# Designing an antibody Fv against ribosomal protein bL17

The target is large ribosomal subunit protein bL17 from unclassified Elusimicrobiota.

Target sequence: MGRRQLGVTSSHRRALLRNMATSLFKHERIETTIAKAKELRPYAEKLITHAKKGERFMVRRQIHDKMVFEKLFDVLAPRYAQRPGGYTRILRLAPRLGDNATRGMIMLVS

Starting binder, with VH and VL each numbered sequentially: VH: QVQLVQSGAEVKKPGSSVKVSCKAFGGTLSNFTISWVRQAPGQGLEWMGRIGALLGTTNYAQKFQGRVTLIADKSTNTAYMELSSLRSEDTAVYYCAGRIVLSDEPGRYIWGQGTMVTVSS VL: DIQMTQSPSSLSASVGDRVTITCRASQGIDDFLAWYQQKPEKAPKSLIYAADTLLSGVPSRFSGSGSGTDFTLTISSLQPEDFATYYCQQSANTSFTFGGGTKVEIK

Modelled complex:
Amino acid sequence: MGRRQLGVTSSHRRALLRNMATSLFKHERIETTIAKAKELRPYAEKLITHAKKGERFMVRRQIHDKMVFEKLFDVLAPRYAQRPGGYTRILRLAPRLGDNATRGMIMLVS
Amino acid sequence: QVQLVQSGAEVKKPGSSVKVSCKAFGGTLSNFTISWVRQAPGQGLEWMGRIGALLGTTNYAQKFQGRVTLIADKSTNTAYMELSSLRSEDTAVYYCAGRIVLSDEPGRYIWGQGTMVTVSS
Amino acid sequence: DIQMTQSPSSLSASVGDRVTITCRASQGIDDFLAWYQQKPEKAPKSLIYAADTLLSGVPSRFSGSGSGTDFTLTISSLQPEDFATYYCQQSANTSFTFGGGTKVEIK
């Protein structure tokens, strides 16, 4: 299994993933690079799976925003209770002017 | 303003069951997680369990597992707590407490007025 | 289930006193701790959530602190309306146990 390169240190990468996951759960869609979206997907979906199992400690370590934390358990876990996986979708977007990075949107499925 | 209104006091014999209701006014029950908490006379608060009212997902305190059943009836906007095989030590005030899903104060509970259940022979 | 031990079980204090109530968990609960106030024959009232977050409408004389196993509720200057029983509650797992309560009485 290959890993995607984010161009940052390991500790900075973990902080970036936590912040992006928090934004994704709060807003249910975010724009980012395709590379970051692909890295975020398995991280975010694992957190939803933990929430479905009621594993509060596992999620609390990653989601520090109290409102978003409770949203995972109150809203997102129930929404996906009957879905075995695949809680997110990635779409490609047009590049920003002057930016060579391929842009994407990652969103929670309905 | 959201309110939780509970059913009236009950007197029960040992070995019977009780079903306490908790009706939501000024809001939709499926927007709540409902906890049930009891308090024996002169005693502290004791958590019994909770139910997510949208999908009926429950968690029970180990002490009550097998004796308590929590129900959310979206059609009547009412949550229920049923406690079976009653004993005299089940004499208590029973509270429902609701937490609004997606609240900007996720630690705020709205409490019902309490329901006195007396178990005596 | 996680055991919650509150101390003291009761205390006597005068208006204006600083009051400190403690709560200890049998295992680490991070900041999954709430504080409640209950007056006689009334339902409890939420005060503090996530160990230190004061709910809106709660007087600023109330504060919470702690993480892990040891938690404190402080009332900086006790007022007549603060004579009540105070409870902590953990919500770290699927069972949300209460402490035994601390009764704050007028001296």

All structures and binding changes below are computed predictions, and none has been checked by experiment.

## 1. VL glycine 28 to leucine

VL Gly28, in CDR-L1, only grazes target Phe57. Where it becomes leucine, predicted affinity is preserved, and the starting sequence remains the working design. Leucine also hardly reaches Phe57, probably because it lies too far out.

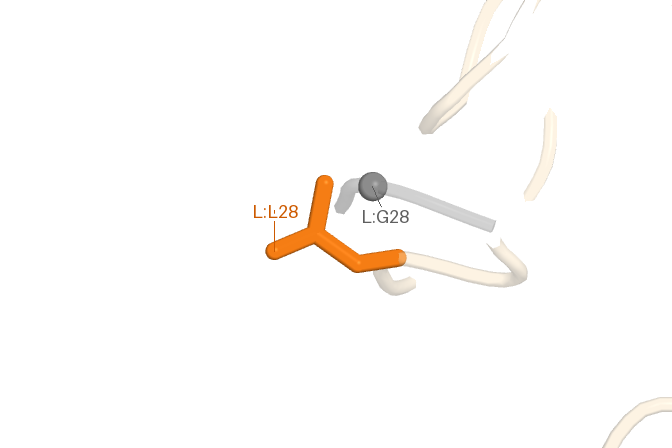
VL glycine 28 to leucine, with the old residue gray and the new orange; target residues, blue in close-ups, are too distant to appear here. Each close-up shows one of several predicted models, with close polar atoms joined by dashes; the description keeps to bonds found in a majority of the models.

## 2. VH valine 101 to tyrosine

VH Val101, in CDR-H3, rests against target Asp74. The binder bearing tyrosine is predicted to underperform the working design. The ring cannot be placed with confidence, so crowding against the target helix is only a possible explanation.

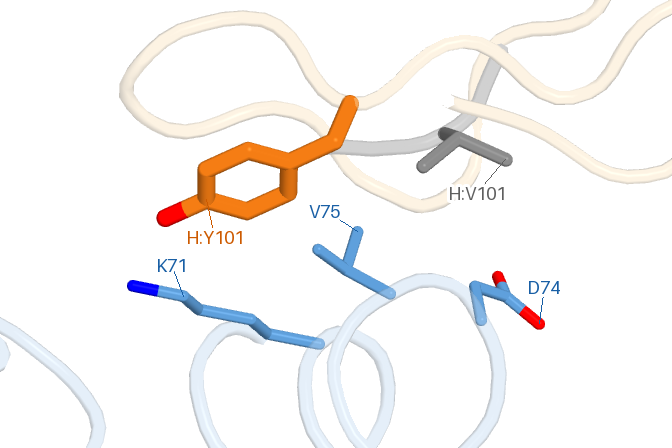
VH valine 101 to tyrosine, with target Lys71, Asp74 and Val75.

## 3. VL isoleucine 29 to histidine

VL Ile29, in CDR-L1, brushes target Phe57. With histidine, the modelled complex stays about as stable as before. VL His29 and VL Asn93 now lie against Phe57, and VL Asp30 forms a salt bridge with target Arg61, yet these contacts bring no clear benefit.

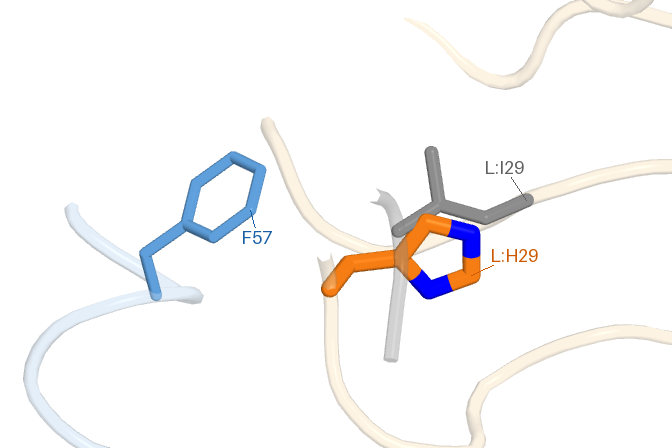
VL isoleucine 29 to histidine, with target Phe57.

## 4. VH leucine 55 to tyrosine

VH Leu55, in CDR-H2, sits against target Pro78. Our calculations indicate that tyrosine strongly favors complex formation, and it enters the working design. It keeps Pro78 and also reaches target Arg79, although that contact does not persist in later models. A better nonpolar fit around the proline may explain the gain.

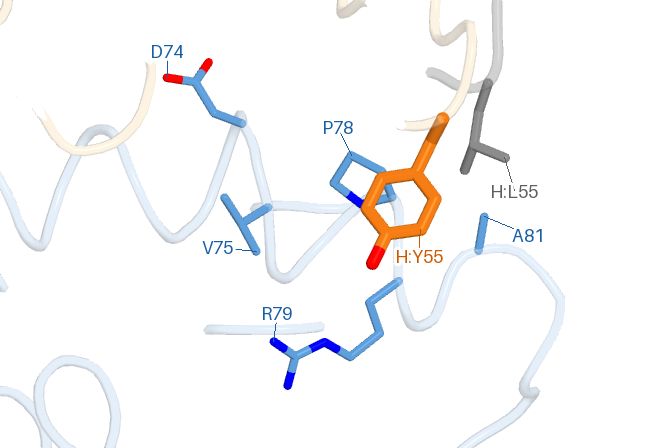
VH leucine 55 to tyrosine, with target Val75, Pro78 and Arg79.

## 5. VH threonine 33 to valine and VL aspartate 30 to leucine

VH Thr33, in CDR-H1, skims target Asp74, while VL Asp30, in CDR-L1, contacts target Phe57. With both replacements, the binder is predicted to bind more tightly, and both are carried forward.

VH Val33 still only skims Asp74, whereas VL Leu30 covers target Phe57 and Arg60. Leucine plausibly suits the aromatic ring and the arginine's hydrocarbon stem, but neither replacement can be credited alone. The gain comes despite VH Arg50 lying near the similarly charged target Arg56.

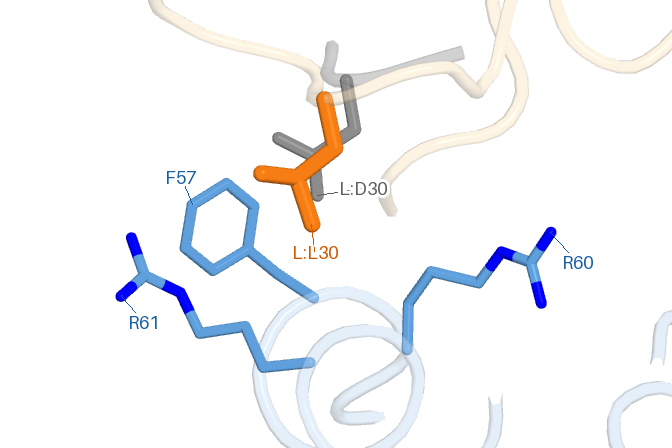
VL aspartate 30 to leucine, with target Phe57, Arg60 and Arg61.

## 6. VL phenylalanine 32 to serine

VL Phe32, in CDR-L1, presses against target Arg56, Arg60 and Phe69. Carrying serine, the binder forms a stronger predicted interaction and becomes the working design.

Serine retains only a slight touch on Arg60. Elsewhere, VH Val33 settles onto target Asp74, and VL Ala92 gains a hydrogen bond with target Phe57, backbone to backbone. The bulky ring may have kept the other loops from seating well, despite its own contacts.

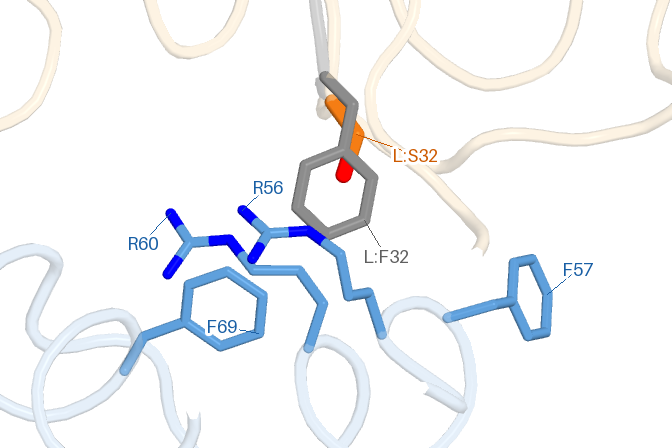
VL phenylalanine 32 to serine, with target Arg56, Phe57, Arg60 and Phe69.

## 7. VL asparagine 93 to serine

VL Asn93, in CDR-L3, has only glancing contact with target Gly54 and Arg56. Where serine takes its place, computed affinity holds steady, and the working design is unchanged. Serine just grazes Arg56, suggesting that neither side chain contributes much.

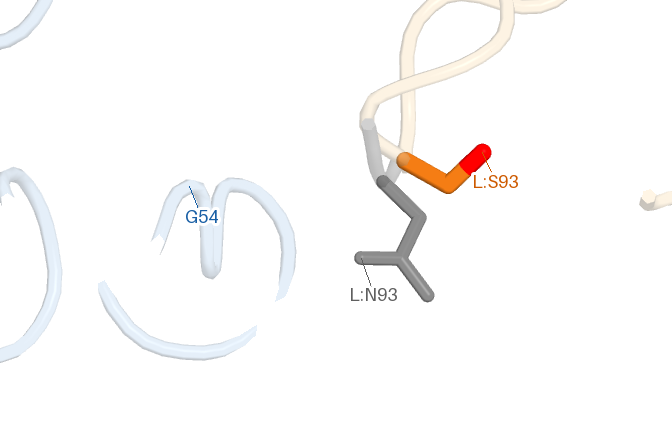
VL asparagine 93 to serine, with target Gly54.

## 8. VL leucine 30 to isoleucine

VL Leu30 now lies across target Phe57, Arg60 and Arg61. The binder bearing isoleucine is predicted to perform like the working design, so leucine stays. Isoleucine meets the same residues, and this patch appears to accept either branched hydrophobic shape.

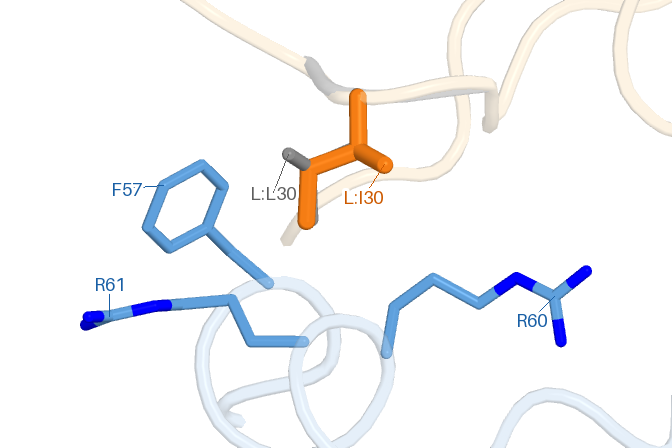
VL leucine 30 to isoleucine, with target Phe57, Arg60 and Arg61.

## 9. VL threonine 53 to asparagine

VL Thr53, in CDR-L2, hydrogen bonds to target Lys66. After replacement by asparagine, the modelled complex holds much as before, and threonine is retained. Asparagine touches Lys66 without the hydrogen bond, so that bond is probably worth little or is offset by the new packing.

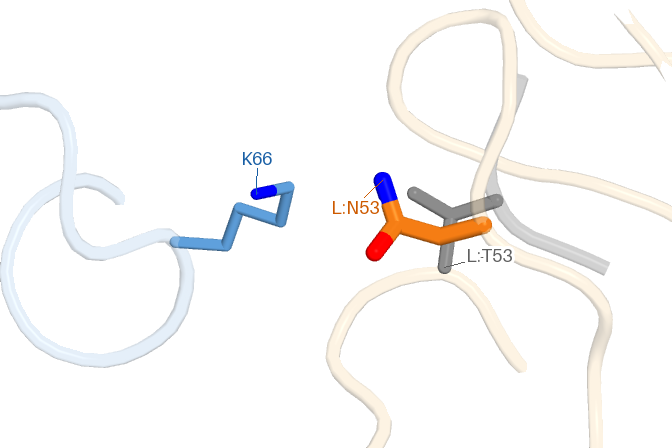
VL threonine 53 to asparagine, with target Lys66.

## 10. VH valine 101 to threonine

VH Val101 still leans on target Asp74. Our calculations indicate that threonine is about neutral toward complex formation, and valine stays. Threonine keeps that contact, while VH Thr57 comes against target Pro78. Its close resemblance to valine in shape likely explains the tolerance.

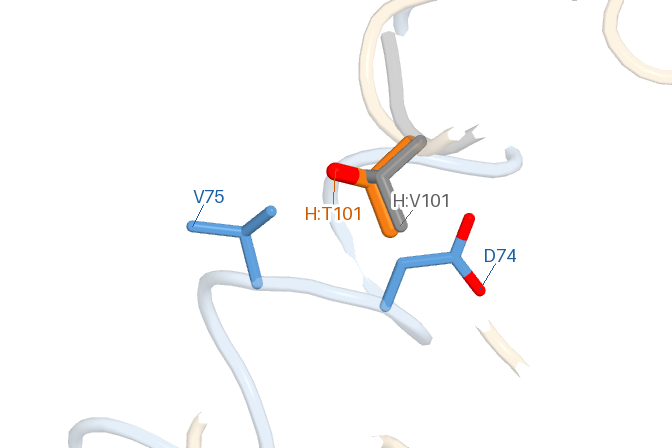
VH valine 101 to threonine, with target Asp74 and Val75.

## 11. VH leucine 102 to proline and VL leucine 30 to serine

VH Leu102, in CDR-H3, nestles against target Lys71 and Val75, and VL Leu30 spans target Phe57, Arg60 and Arg61. With this pair of replacements, the binder is expected to bind far more loosely, and neither is kept.

Proline retains only Lys71 and serine only Phe57, although VH Thr57 gains contact with target Pro78. Lost hydrophobic packing is a likely cause, and proline may also distort its loop. This step cannot separate the two replacements.

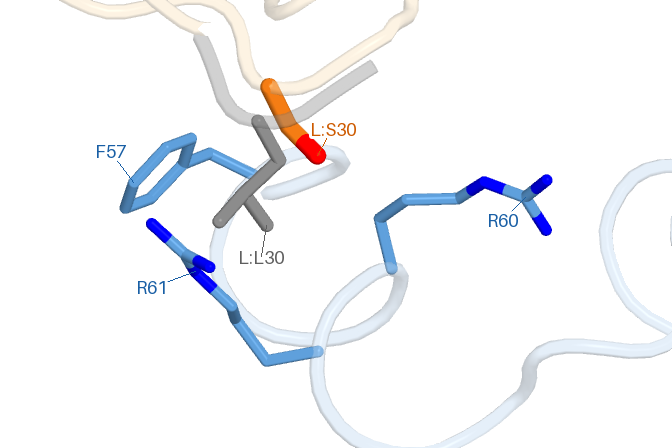
VL leucine 30 to serine, with target Phe57, Arg60 and Arg61.

## 12. VH tyrosine 55 to aspartate and VH serine 103 to glutamate

VH Tyr55 covers target Pro78, and VH Ser103, in CDR-H3, scarcely reaches target Met67. Carrying both replacements, the binder forms a predicted interaction far weaker than that of the working design.

Neither acidic side chain finds a lasting partner, and VH Val33 loses its contact with target Asp74. Uncovering Pro78 is a plausible cause, since a short charged group suits a nonpolar ring poorly, but the glutamate may contribute too.

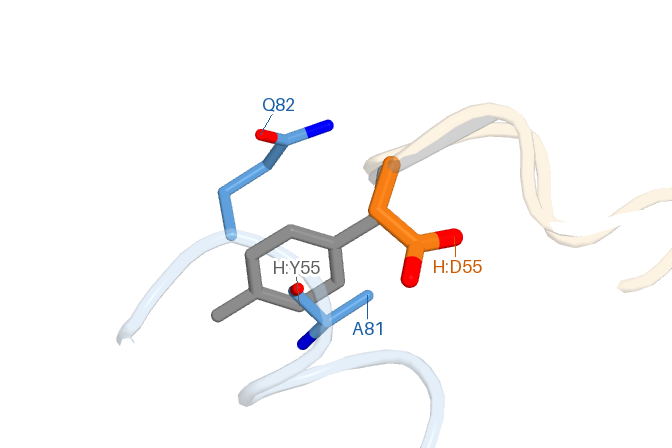
VH tyrosine 55 to aspartate, with the earlier binder overlaid on the new pose beside target Ala81 and Gln82.

## 13. VH valine 101 to isoleucine and VL alanine 92 to threonine

VH Val101 contacts target Asp74, and VL Ala92, in CDR-L3, shares a backbone hydrogen bond with target Phe57. Where both replacements are made, predicted affinity is essentially preserved, and neither is adopted.

Isoleucine keeps Asp74. Threonine rests on Phe57, and both its backbone and VL Asn93 hydrogen bond to the backbones of target Arg56 and Phe57. VH Val33, however, comes away from Asp74, so gains and losses may cancel.

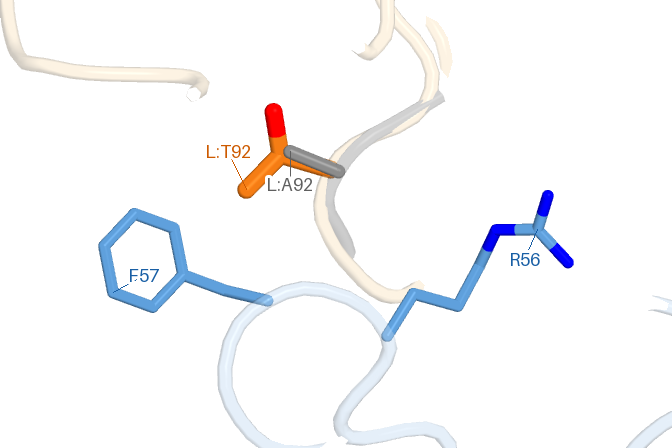
VL alanine 92 to threonine, with target Arg56 and Phe57.

## 14. VH tyrosine 55 to isoleucine and VH arginine 99 to lysine

VH Tyr55 lies on target Pro78, while VH Arg99, in CDR-H3, forms salt bridges with target Glu70 and Asp74. The binder bearing both replacements is computed to perform like the working design, which stands.

Isoleucine still covers Pro78, suggesting that an aromatic ring is not essential, though the contacts do not explain why leucine does less well. Lysine keeps the salt bridges and leans on Glu70, but approaches the positive target Arg56. VH Asp104 also meets target Met67.

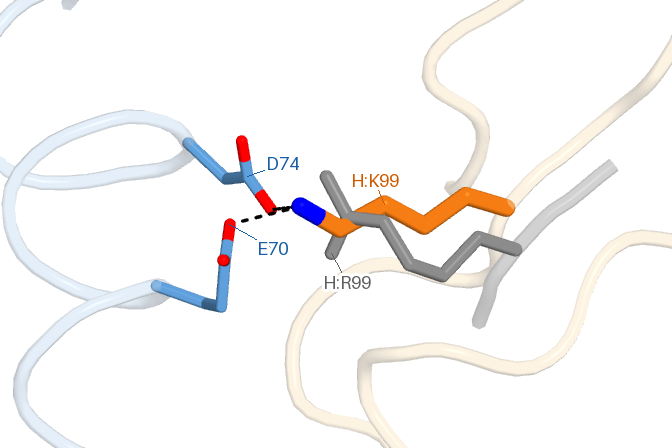
VH arginine 99 to lysine, with target Glu70 and Asp74.

## 15. VH leucine 102 to threonine

VH Leu102 fits against target Lys71 and Val75. Owing to its replacement by threonine, the modelled complex weakens greatly, so leucine stays.

Threonine makes no stable target contact, and new contacts from VH Thr57 to target Pro78 and VH Val101 to Val75 do not compensate. The site probably needs leucine's nonpolar reach, which is also consistent with step 11.

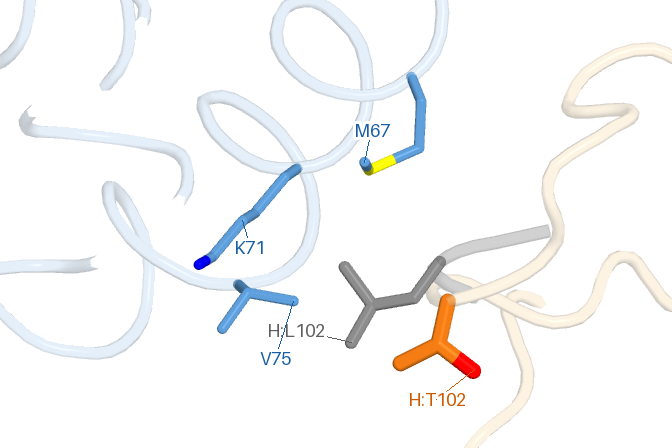
VH leucine 102 to threonine, with target Met67, Lys71 and Val75.

## 16. VL alanine 92 to phenylalanine

VL Ala92 holds target Phe57 through their backbone hydrogen bond. Our calculations indicate that phenylalanine strongly disfavors complex formation, and alanine remains. The bond survives and the new residue lies against Phe57, so the contacts do not explain the loss. Strain from the ring's bulk is one possibility.

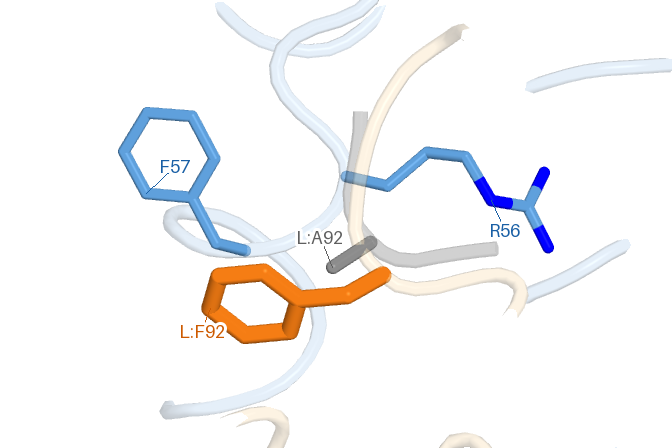
VL alanine 92 to phenylalanine, with target Arg56 and Phe57.

## 17. VH arginine 99 to lysine

VH Arg99 pairs with target Glu70 and Asp74. With lysine as the sole replacement, the binder is predicted to bind much like the working design, and arginine is retained. As in step 14, lysine keeps the salt bridges while nearing target Arg56, and VH Asp104 meets target Met67. Either positive side chain seems to serve.

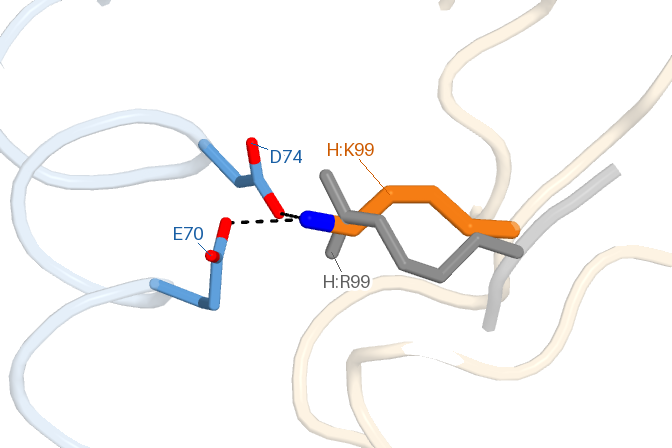
VH arginine 99 to lysine, beside target Glu70 and Asp74.

## The final design

The best design is the one reached in step 6, which is predicted to bind far better than the start and has a confidently modelled interface. It carries VH threonine 33 to valine, VH leucine 55 to tyrosine, VL aspartate 30 to leucine and VL phenylalanine 32 to serine.

Final sequence: VH: QVQLVQSGAEVKKPGSSVKVSCKAFGGTLSNFVISWVRQAPGQGLEWMGRIGALYGTTNYAQKFQGRVTLIADKSTNTAYMELSSLRSEDTAVYYCAGRIVLSDEPGRYIWGQGTMVTVSS VL: DIQMTQSPSSLSASVGDRVTITCRASQGILDSLAWYQQKPEKAPKSLIYAADTLLSGVPSRFSGSGSGTDFTLTISSLQPEDFATYYCQQSANTSFTFGGGTKVEIK

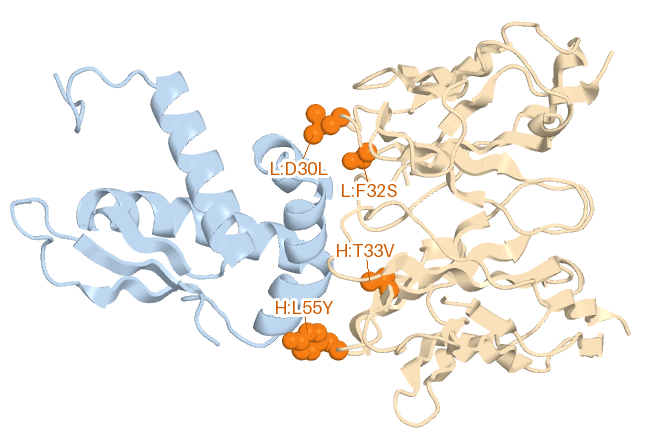
The final complex, with the target pale blue, the binder pale orange and side chains that differ from the start as orange spheres.

## What this target wants from a binder

Although the site is largely helical and rich in charges, the predictions favor well-fitted nonpolar contacts. The clearest are VH Leu102 on target Lys71 and Val75, and VH Tyr55 on target Pro78, where isoleucine also appears acceptable. Leucine or isoleucine at VL 30 suits target Phe57, Arg60 and Arg61, though leucine's gain is seen only together with VH Val33.

The favored models also place arginine or lysine at VH 99 against target Glu70 and Asp74. They keep a salt bridge from VL Asp31 to target Arg60, which no step tests. Compact side chains are favored elsewhere: serine at VL 32, alanine or perhaps threonine at VL 92, and valine or a similar branched residue at VH 101.

The predictions argue against aromatic bulk at VL 32, VL 92 and VH 101, and against a short polar residue at VH 102. On the evidence of paired replacements only, they also disfavor proline at VH 102 with serine at VL 30, and acidic residues at VH 55 and VH 103.